# Reading a nanobody interface on plant TFB5

The surface covered by this nanobody consists of a strand near the target's N terminus, the loop and helix start that follow it, and one face of a later helix. The target is general transcription and DNA repair factor IIH subunit TFB5, from Streptophyta.

Target sequence: MVNALKGILIECDIPMKQFIVSINDQLPNAQKFIIYDLDDTHLFVQPHVADMLQNKVKDFLDKITYEKPA

Starting nanobody (VHH): QVQLQESGGGTVQPGGSLKLSCSAAPERFVIIINMGWFRQAPGQEREFVAGINVYLGTAYYADSVKGRFTISRDNAMNAVYLQMNSVKAEDTAVYYCAASLRRLRITSPGDVSYWGQGTQVTVSS

Predicted starting complex, target first:
């Protein structure tokens, strides 16, 4: 049996991933939550940040007002 | 991957009502920004019907259904609903649930990240 790394696989669009990475980069090393940066649309993160990330995503979307694509 | 589960399709008379449901089963944490409905009649391309930003609650519609259909969300259940009122014969189609990870509105099939299997709606007298 291999060691199971505790975490959540996140899938999102490229701009949303960049936003999540920016949150992580602003934290002290002991508080960083990204375990693996897998590719442009996937991150493996510590499980305890799921609610925090949902709130940050909502706040981010509230600040941008896209009504429709151009 | 996201699994989208549609339900509620069936046969309805012209002028009648029908409610479609779509839920996203969470096997992974996928940040879905927009959900909606497309439809496809025989011999036609998939066409946009209705969409909603699931974080903001902003709904948007194709002109052909505006005023007759209403899209809504249930944040607790990761679900969206399409209330179809005053249905017409031209509403007959397979209806597909759609989900997108993008912030931009989903108004064409190319904007869609994940599709459901489809549910048949038939408007007949």
């Amino acid at each position: 049996m291999v060691n199971a790394l505790k975490g959540i696989l996140i899938e999102c669009d490229i701009p949303m991933k960049q936003f999540i990475v920016s949150i992580n980069d602003q934290l002290p090393n002991a508080q960083k939550f990204i375990i693996y940066d897998l590719d442009d649309t996937h991150l493996f993160v510590q499980p305890h940040v799921a609610d925090m990330l949902q709130n940050k995503v909502k706040d981010f979307l509230d600040k941008i007002t896209y009504e429709k694509p151009a | 991957q996201v699994q989208l589960q549609e339900s509620g399709g069936g046969t309805v008379q012209p002028g009648g009502s029908l409610k479609l449901s779509c839920s996203a089963a969470p096997e992974r944490f996928v940040i879905i920004i927009n959900m909606g409905w497309f439809r496809q009649a025989p011999g036609q391309e998939r066409e946009f019907v209705a969409g909603i930003n699931v974080y903001l609650g902003t709904a948007y519609y194709a002109d052909s259904v505006k005023g007759r259909f209403t899209i809504s969300r249930d944040n607790a259940m990761n679900a969206v609903y399409l209330q179809m009122n005053s249905v017409k014969a031209e509403d007959t189609a397979v209806y597909y649930c759609a989900a997108s990870l993008r912030r931009l509105r989903i108004t064409s099939p190319g904007d869609v990240s994940y599709w459901g299997q489809g549910t048949q709606v038939t408007v007949s007298s």

Every structure here is model-generated, and each binding effect is predicted by scoring those structures, not measured. Numbering runs sequentially along each chain rather than following an antibody scheme.

At the outset, the binder's CDR1 forms backbone hydrogen bonds with the target strand at Leu9 and Glu11. CDR2 lies against the later helix around Leu61, while CDR3 reaches both regions. Each mutant is compared with the template, the best design up to that point. All substitutions are in the binder.

## 1. I33W and L101K

What follows from I33W in CDR1 together with L101K in CDR3?

Result: The pair is predicted to be strongly deleterious. In the template, Ile33 touches the target's Leu61, and Leu101 rests against target Glu11 and Cys12. The mutant cannot be placed reliably, so its contacts are unknown. Tryptophan's bulk or lysine's charge could be responsible.

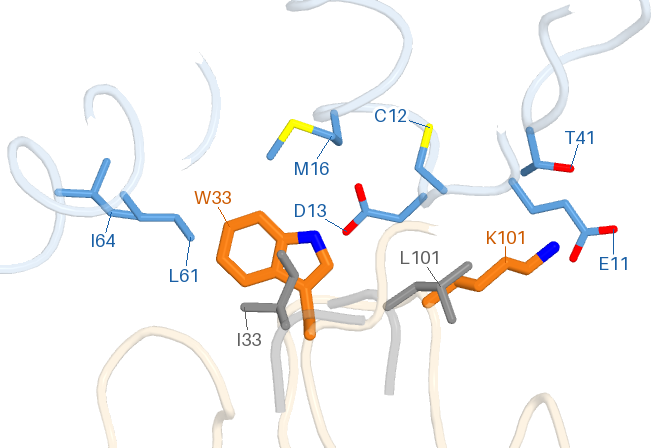
I33W and L101K near target Glu11, Cys12 and Leu61, with old side chains gray, new ones orange and target residues blue. In every panel, a dashed line is a polar contact in that particular model; the text goes by what most predictions agree on, which may be fewer bonds.

## 2. I31V and R105E

How does the binder fare with I31V in CDR1 and R105E in CDR3?

Result: It is less likely to bind, by the model. Ile31 reaches target Ile10, Cys12, Met16 and Val57. Valine, one carbon smaller, keeps the backbone hydrogen bond to Glu11 but loses Ile10 and Met16. Position 105 has no lasting contact in either form, so poorer filling of this hydrophobic patch is the likelier cause.

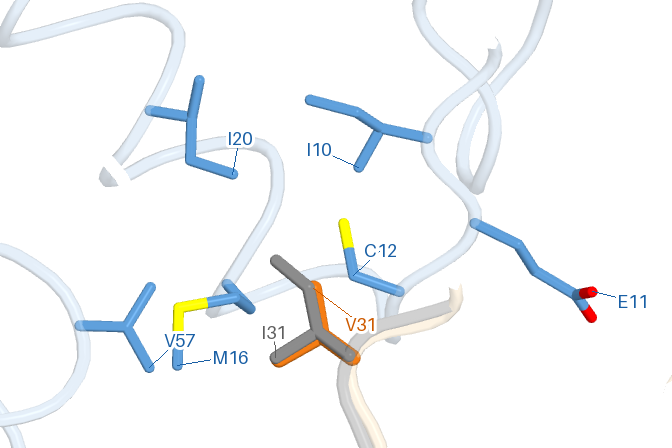
I31V among target Ile10, Cys12, Met16 and Val57.

## 3. F29D and L56R

What is the effect of F29D in CDR1 with L56R in CDR2?

Result: This mutant is far inferior by the score. Phe29 lies against target Ile8, Ile10 and Gln54, and Leu56 against Leu61 and Asp62. No dependable binding geometry emerges for the mutant. Both substitutions put charge beside hydrophobic surface, where shedding water is costly, and either may be at fault.

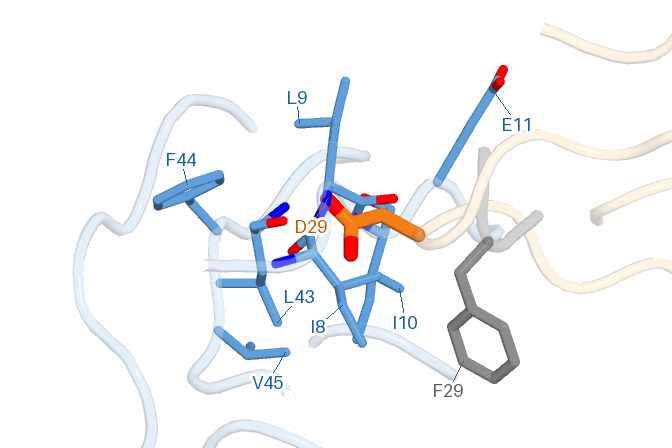
F29D beside target Ile8, Leu9 and Ile10, with the mutant overlaid on the template's pose.

## 4. R103L

What does R103L do in CDR3?

Result: The substitution is computed to be favorable, and the mutant becomes the template. Arg103 lies along target Leu61 and Ile64, whereas Leu103 settles against Pro15. These neighbors are all nonpolar, so leucine probably suits them better than a charged side chain with no salt-bridge partner.

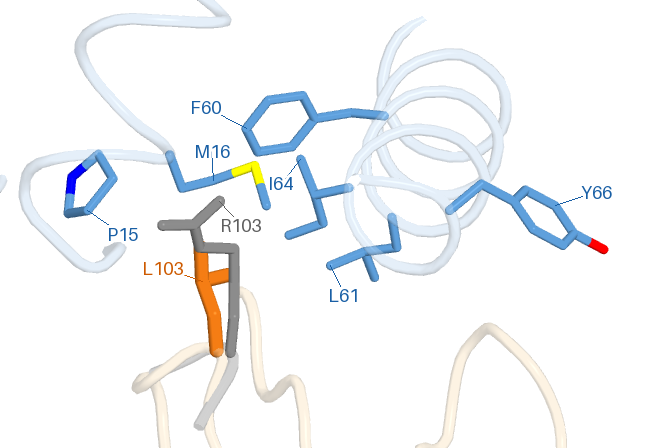
R103L near target Pro15, Leu61 and Ile64.

## 5. Y55E

How does Y55E in CDR2 affect the design?

Result: It is predicted to be very harmful. Tyr55 hydrogen-bonds to target Gln54 and spreads across Gln54, Val57, Lys58 and Leu61. Glutamate retains only Leu61 and forms no salt bridge with Lys58. A new contact between the binder's Leu103 and target Phe60 apparently cannot offset losing the ring's coverage.

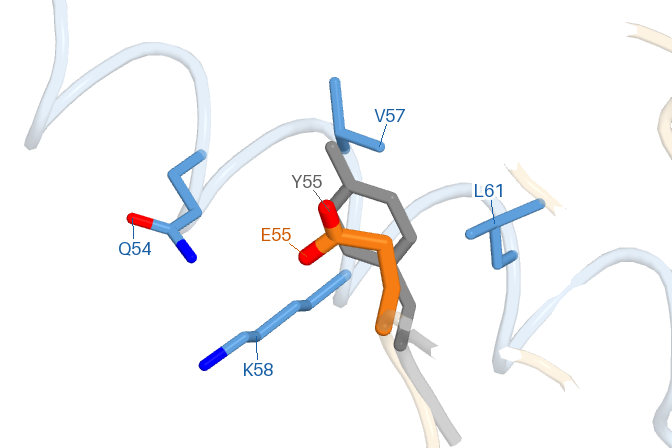
Y55E beside target Gln54, Val57, Lys58 and Leu61.

## 6. R28Y and F29M

What happens when CDR1 takes both R28Y and F29M?

Result: The mutant is superior by the score and takes over as template. Arg28 touches target Leu9; Tyr28 keeps that contact and also leans on Glu11 and hydrogen-bonds to it. Met29 preserves the backbone bonds to the strand, with its flexible side chain meeting Ile10, Ala50 and Gln54 instead of Ile8. The binder's Tyr114 also gains contact with Glu11. Either substitution could supply the benefit.

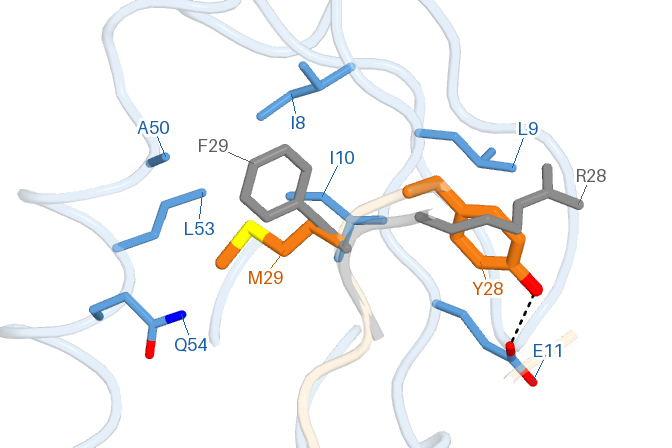
R28Y and F29M near target Leu9, Ile10, Glu11, Ala50 and Gln54.

## 7. Y28R and I33L

Where do Y28R and I33L, both in CDR1, leave the design?

Result: The model finds it much less likely to bind. Arg28 holds neither of tyrosine's target partners, Leu9 and Glu11, and position 33 shifts from Leu61 to Met16. Binder Met29 gains Ile8 and Leu103 gains Leu61, suggesting a rearranged interface. The lost tyrosine and the different branching at 33 may both matter.

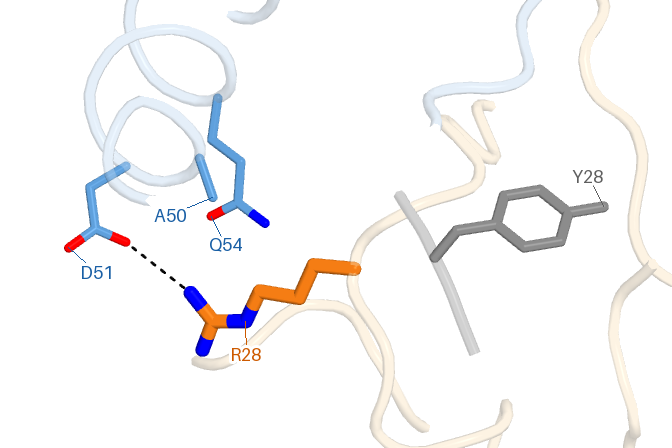
Y28R with target Ala50, Asp51 and Gln54, the template overlaid on the mutant's pose.

## 8. V30R and L56I

What comes of V30R in CDR1 plus L56I in CDR2?

Result: The combination is computed to be unfavorable. Arg30 keeps valine's contact with target Glu11 and adds a salt bridge, but binder Tyr114 no longer rests against that glutamate. Ile56 retains leucine's contacts with Leu61 and Thr65 while losing Asp62. The new charge pair seems insufficient to pay for these losses.

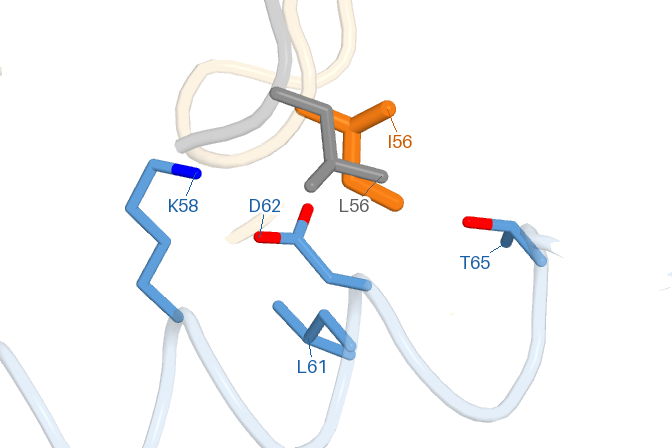
L56I beside target Leu61, Asp62 and Thr65.

## 9. Y28R and Y114R

How do Y28R in CDR1 and Y114R in CDR3 work together?

Result: They are predicted to be deleterious. Both tyrosines touch and hydrogen-bond to target Glu11. Arg114 substitutes a salt bridge, while Arg28 makes no persistent contact. As in mutant 8, pairing a charge with Glu11 brings no net predicted gain, though the change at 28 may mask its effect.

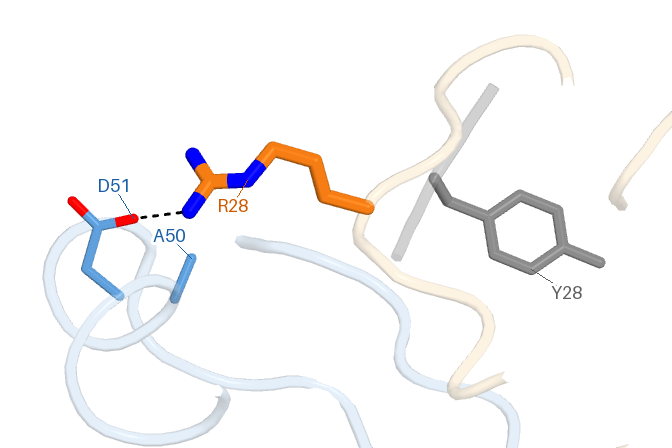
Y28R with target Ala50 and Asp51, the template overlaid on the mutant's pose.

## 10. Y28S and L101G

What does the model make of Y28S in CDR1 with L101G in CDR3?

Result: The mutant scores as greatly inferior, and its position on the target is uncertain. The substitutions remove the ring over target Leu9 and Glu11 and the leucine against Glu11 and Cys12. Lost surface is a plausible cause, and glycine may also loosen CDR3.

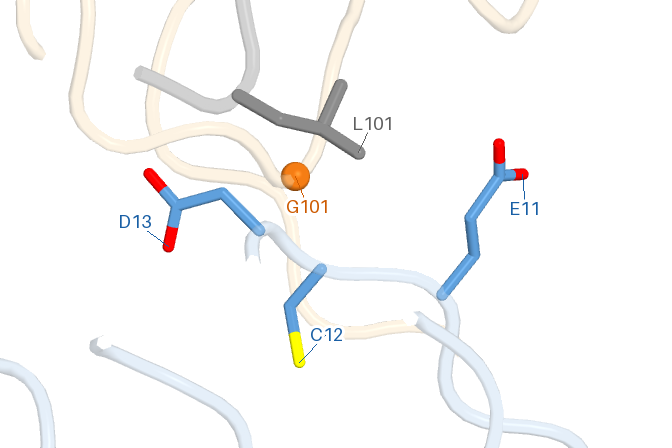
L101G near target Glu11, Cys12 and Asp13.

## 11. Y28R and L103Y

What if Y28R in CDR1 is paired with L103Y in CDR3?

Result: A strongly harmful effect is predicted. Leu103 only grazes the target around Pro15, Met16, Phe60, Leu61 and Ile64, and the larger tyrosine rests on Ile64. Arg28 again gives up the strand, and binder Tyr114 loses its close fit with Glu11. The role of Tyr103 cannot be separated from that of Arg28.

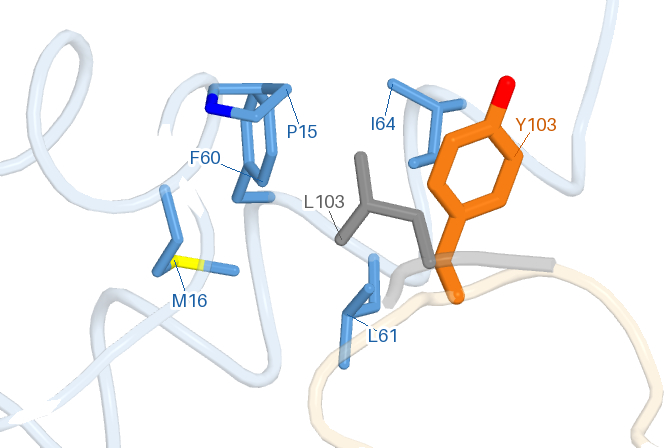
L103Y near target Pro15, Met16, Phe60 and Ile64.

## 12. Y28V and M29E

How does the design respond to Y28V and M29E in CDR1?

Result: The pair is computed to be highly unfavorable. Val28 loses hold of the target. Glu29 trades Ile10, Ala50 and Gln54 for Ile8 and drops the backbone bond to Leu9, keeping the one to Glu11. Binder Tyr55 loses its bond to Gln54 and Tyr114 its close fit with Glu11, although Leu103 gains Met16 and Ile64. Charge at this largely nonpolar spot may unsettle the strand pairing.

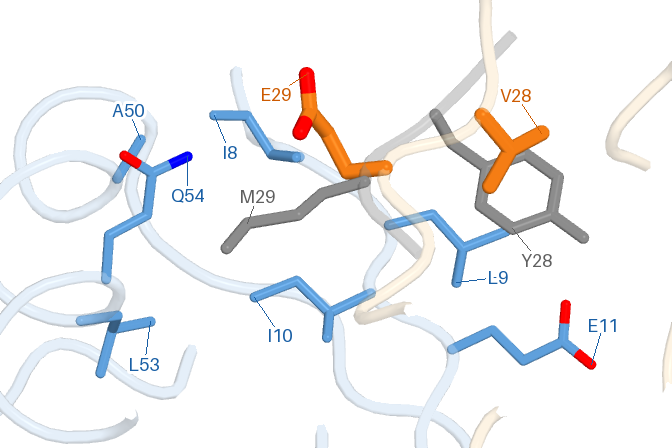
Y28V and M29E beside target Ile8, Leu9, Ile10 and Glu11.

## 13. L101Y and L103I

What is the outcome of L101Y with L103I in CDR3?

Result: Binding is less likely, by the model. Tyr101 adds target Asp13 to Glu11 and Cys12. Ile103 forms a backbone hydrogen bond to Asp13 and sits closer to Asp13, Pro15, Met16, Leu61 and Ile64. Elsewhere, however, binder Ile31 loses Met16, Leu56 loses Thr65, and Tyr114 loosens against Glu11. The local gains seem to come at the expense of the wider fit.

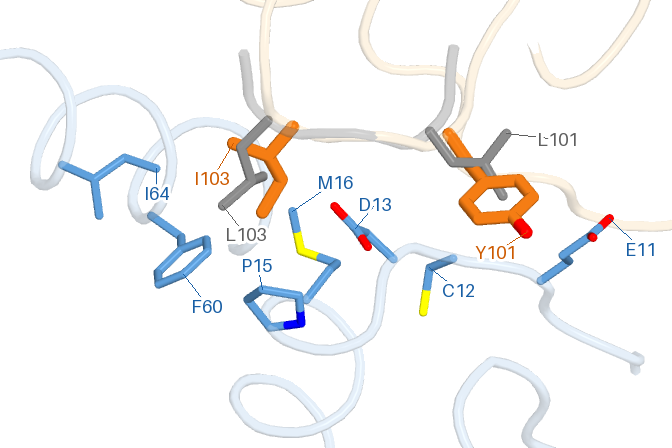
L101Y and L103I near target Glu11, Asp13, Pro15, Met16 and Ile64.

## 14. I33V and I106L

What do I33V in CDR1 and I106L in CDR3 bring?

Result: The pair is predicted to be beneficial, and this mutant is the new template. Val33 touches target Leu61 just as isoleucine does, and position 106 has no regular target contact before or after. The contacts do not explain the gain or show which substitution provides it.

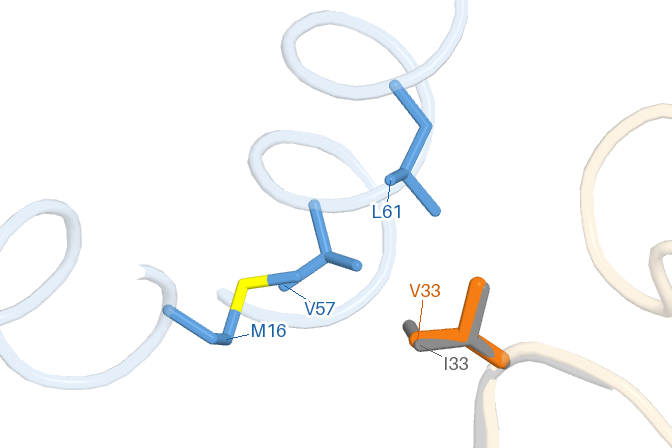
I33V near target Met16, Val57 and Leu61.

## 15. L104R and G110E

How do L104R and G110E, both in CDR3, compare with the template?

Result: They are predicted to be about neutral and are not kept. Leu104 merely brushes target Lys68, and arginine makes no lasting contact. Position 110 stays clear of the interface in both forms, which probably explains why charge is tolerated.

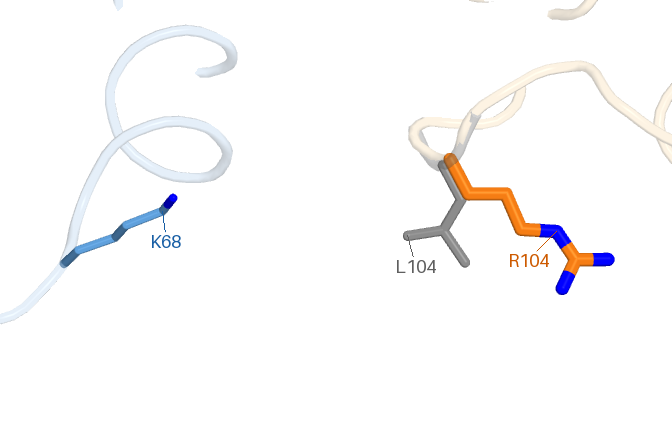
L104R near target Lys68.

## 16. V54T and L104R

What about V54T in CDR2 combined with L104R in CDR3?

Result: The model rates the pair as essentially harmless, and the template stands. Neither valine nor the similarly shaped threonine at binder position 54 engages the target, and Arg104 again gives up only a glancing contact with Lys68.

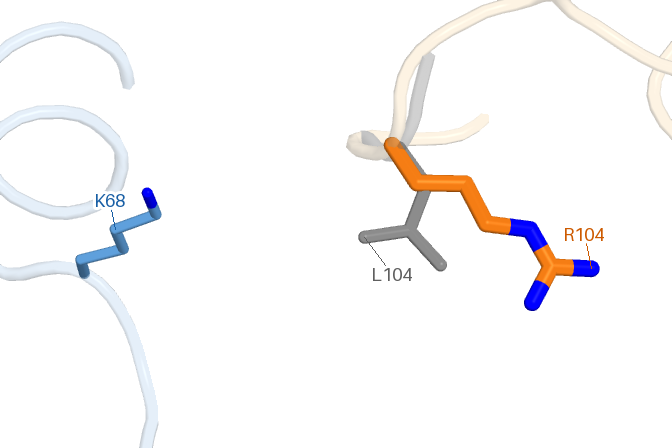
L104R shown with target Lys68.

## 17. M29L and Y55R

What results from M29L in CDR1 alongside Y55R in CDR2?

Result: By the score, the mutant is markedly inferior. Leu29 keeps the backbone bonds and target Ile10 but loses Gln54. Arg55 still hydrogen-bonds to Gln54, yet retains only Leu61 of the surface under the tyrosine. Given mutant 5, the missing ring is the stronger suspect, though Leu29 may contribute.

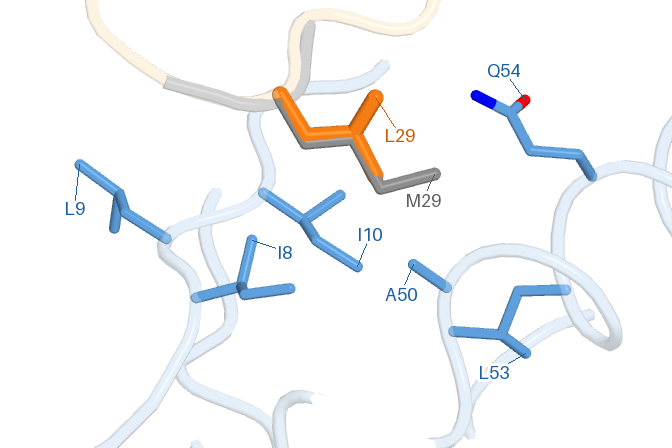
M29L near target Leu9, Ile10 and Gln54.

## 18. Y55I

How does the binder fare with Y55I in CDR2?

Result: The substitution is computed to be unfavorable. Isoleucine keeps target Lys58 and Leu61 but loses Val57 and Gln54, including the hydrogen bond. Binder Met29 also loses Gln54. The penalty is smaller than with glutamate, suggesting that hydrophobic bulk does part of tyrosine's job.

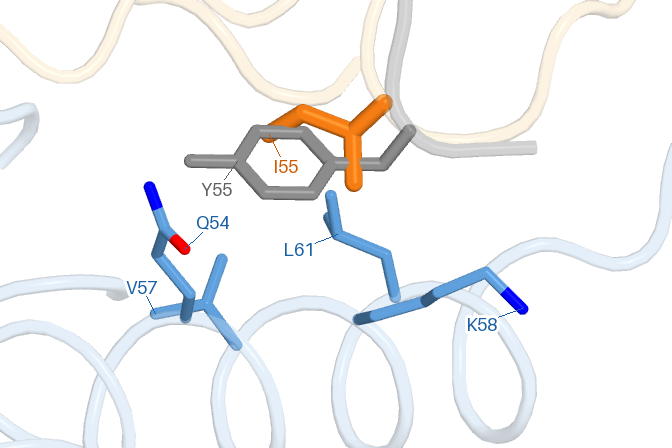
Y55I beside target Gln54, Val57, Lys58 and Leu61.

## What the predictions favor on this target

The best design is mutant 14, which carries R28Y, F29M, I33V, R103L and I106L. It is far superior to the start by the score, and its interface is modelled with confidence.

Final sequence: QVQLQESGGGTVQPGGSLKLSCSAAPEYMVIIVNMGWFRQAPGQEREFVAGINVYLGTAYYADSVKGRFTISRDNAMNAVYLQMNSVKAEDTAVYYCAASLRLLRLTSPGDVSYWGQGTQVTVSS

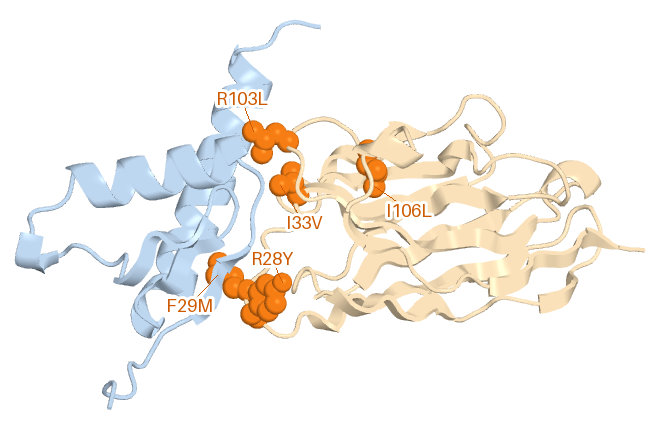
The whole final complex, with the target pale blue, the binder pale orange and side chains that differ from the start as orange spheres.

Along the target strand, the predictions favor backbone pairing through binder positions 29 and 31, with nonpolar side chains there: methionine against Ile10, and isoleucine reaching Ile10, Cys12, Met16 and Val57. Around target Glu11 they favor hydrogen-bonding tyrosines at 28 and 114, supported by Val30 and Leu101. Most of these preferences come from paired substitutions, so individual contributions remain uncertain.

Single substitutions give firmer guidance. Position 55 does best with tyrosine, which covers the helix from Gln54 to Leu61 and supplies a hydrogen bond. Position 103 prefers leucine to arginine and finally lies against target Pro15, Met16, Phe60 and Ile64. Compact aliphatic residues, Val33 and Leu56, complete the cover over Leu61.

The predictions argue against charge at 29, 55, 56 or 101, against shrinking 31 or greatly enlarging 33, and against giving up either tyrosine beside Glu11. Salt bridges to that glutamate bring no net predicted benefit in the combinations tried. Binder positions 54, 104 and 110 appear to tolerate polar or charged replacements.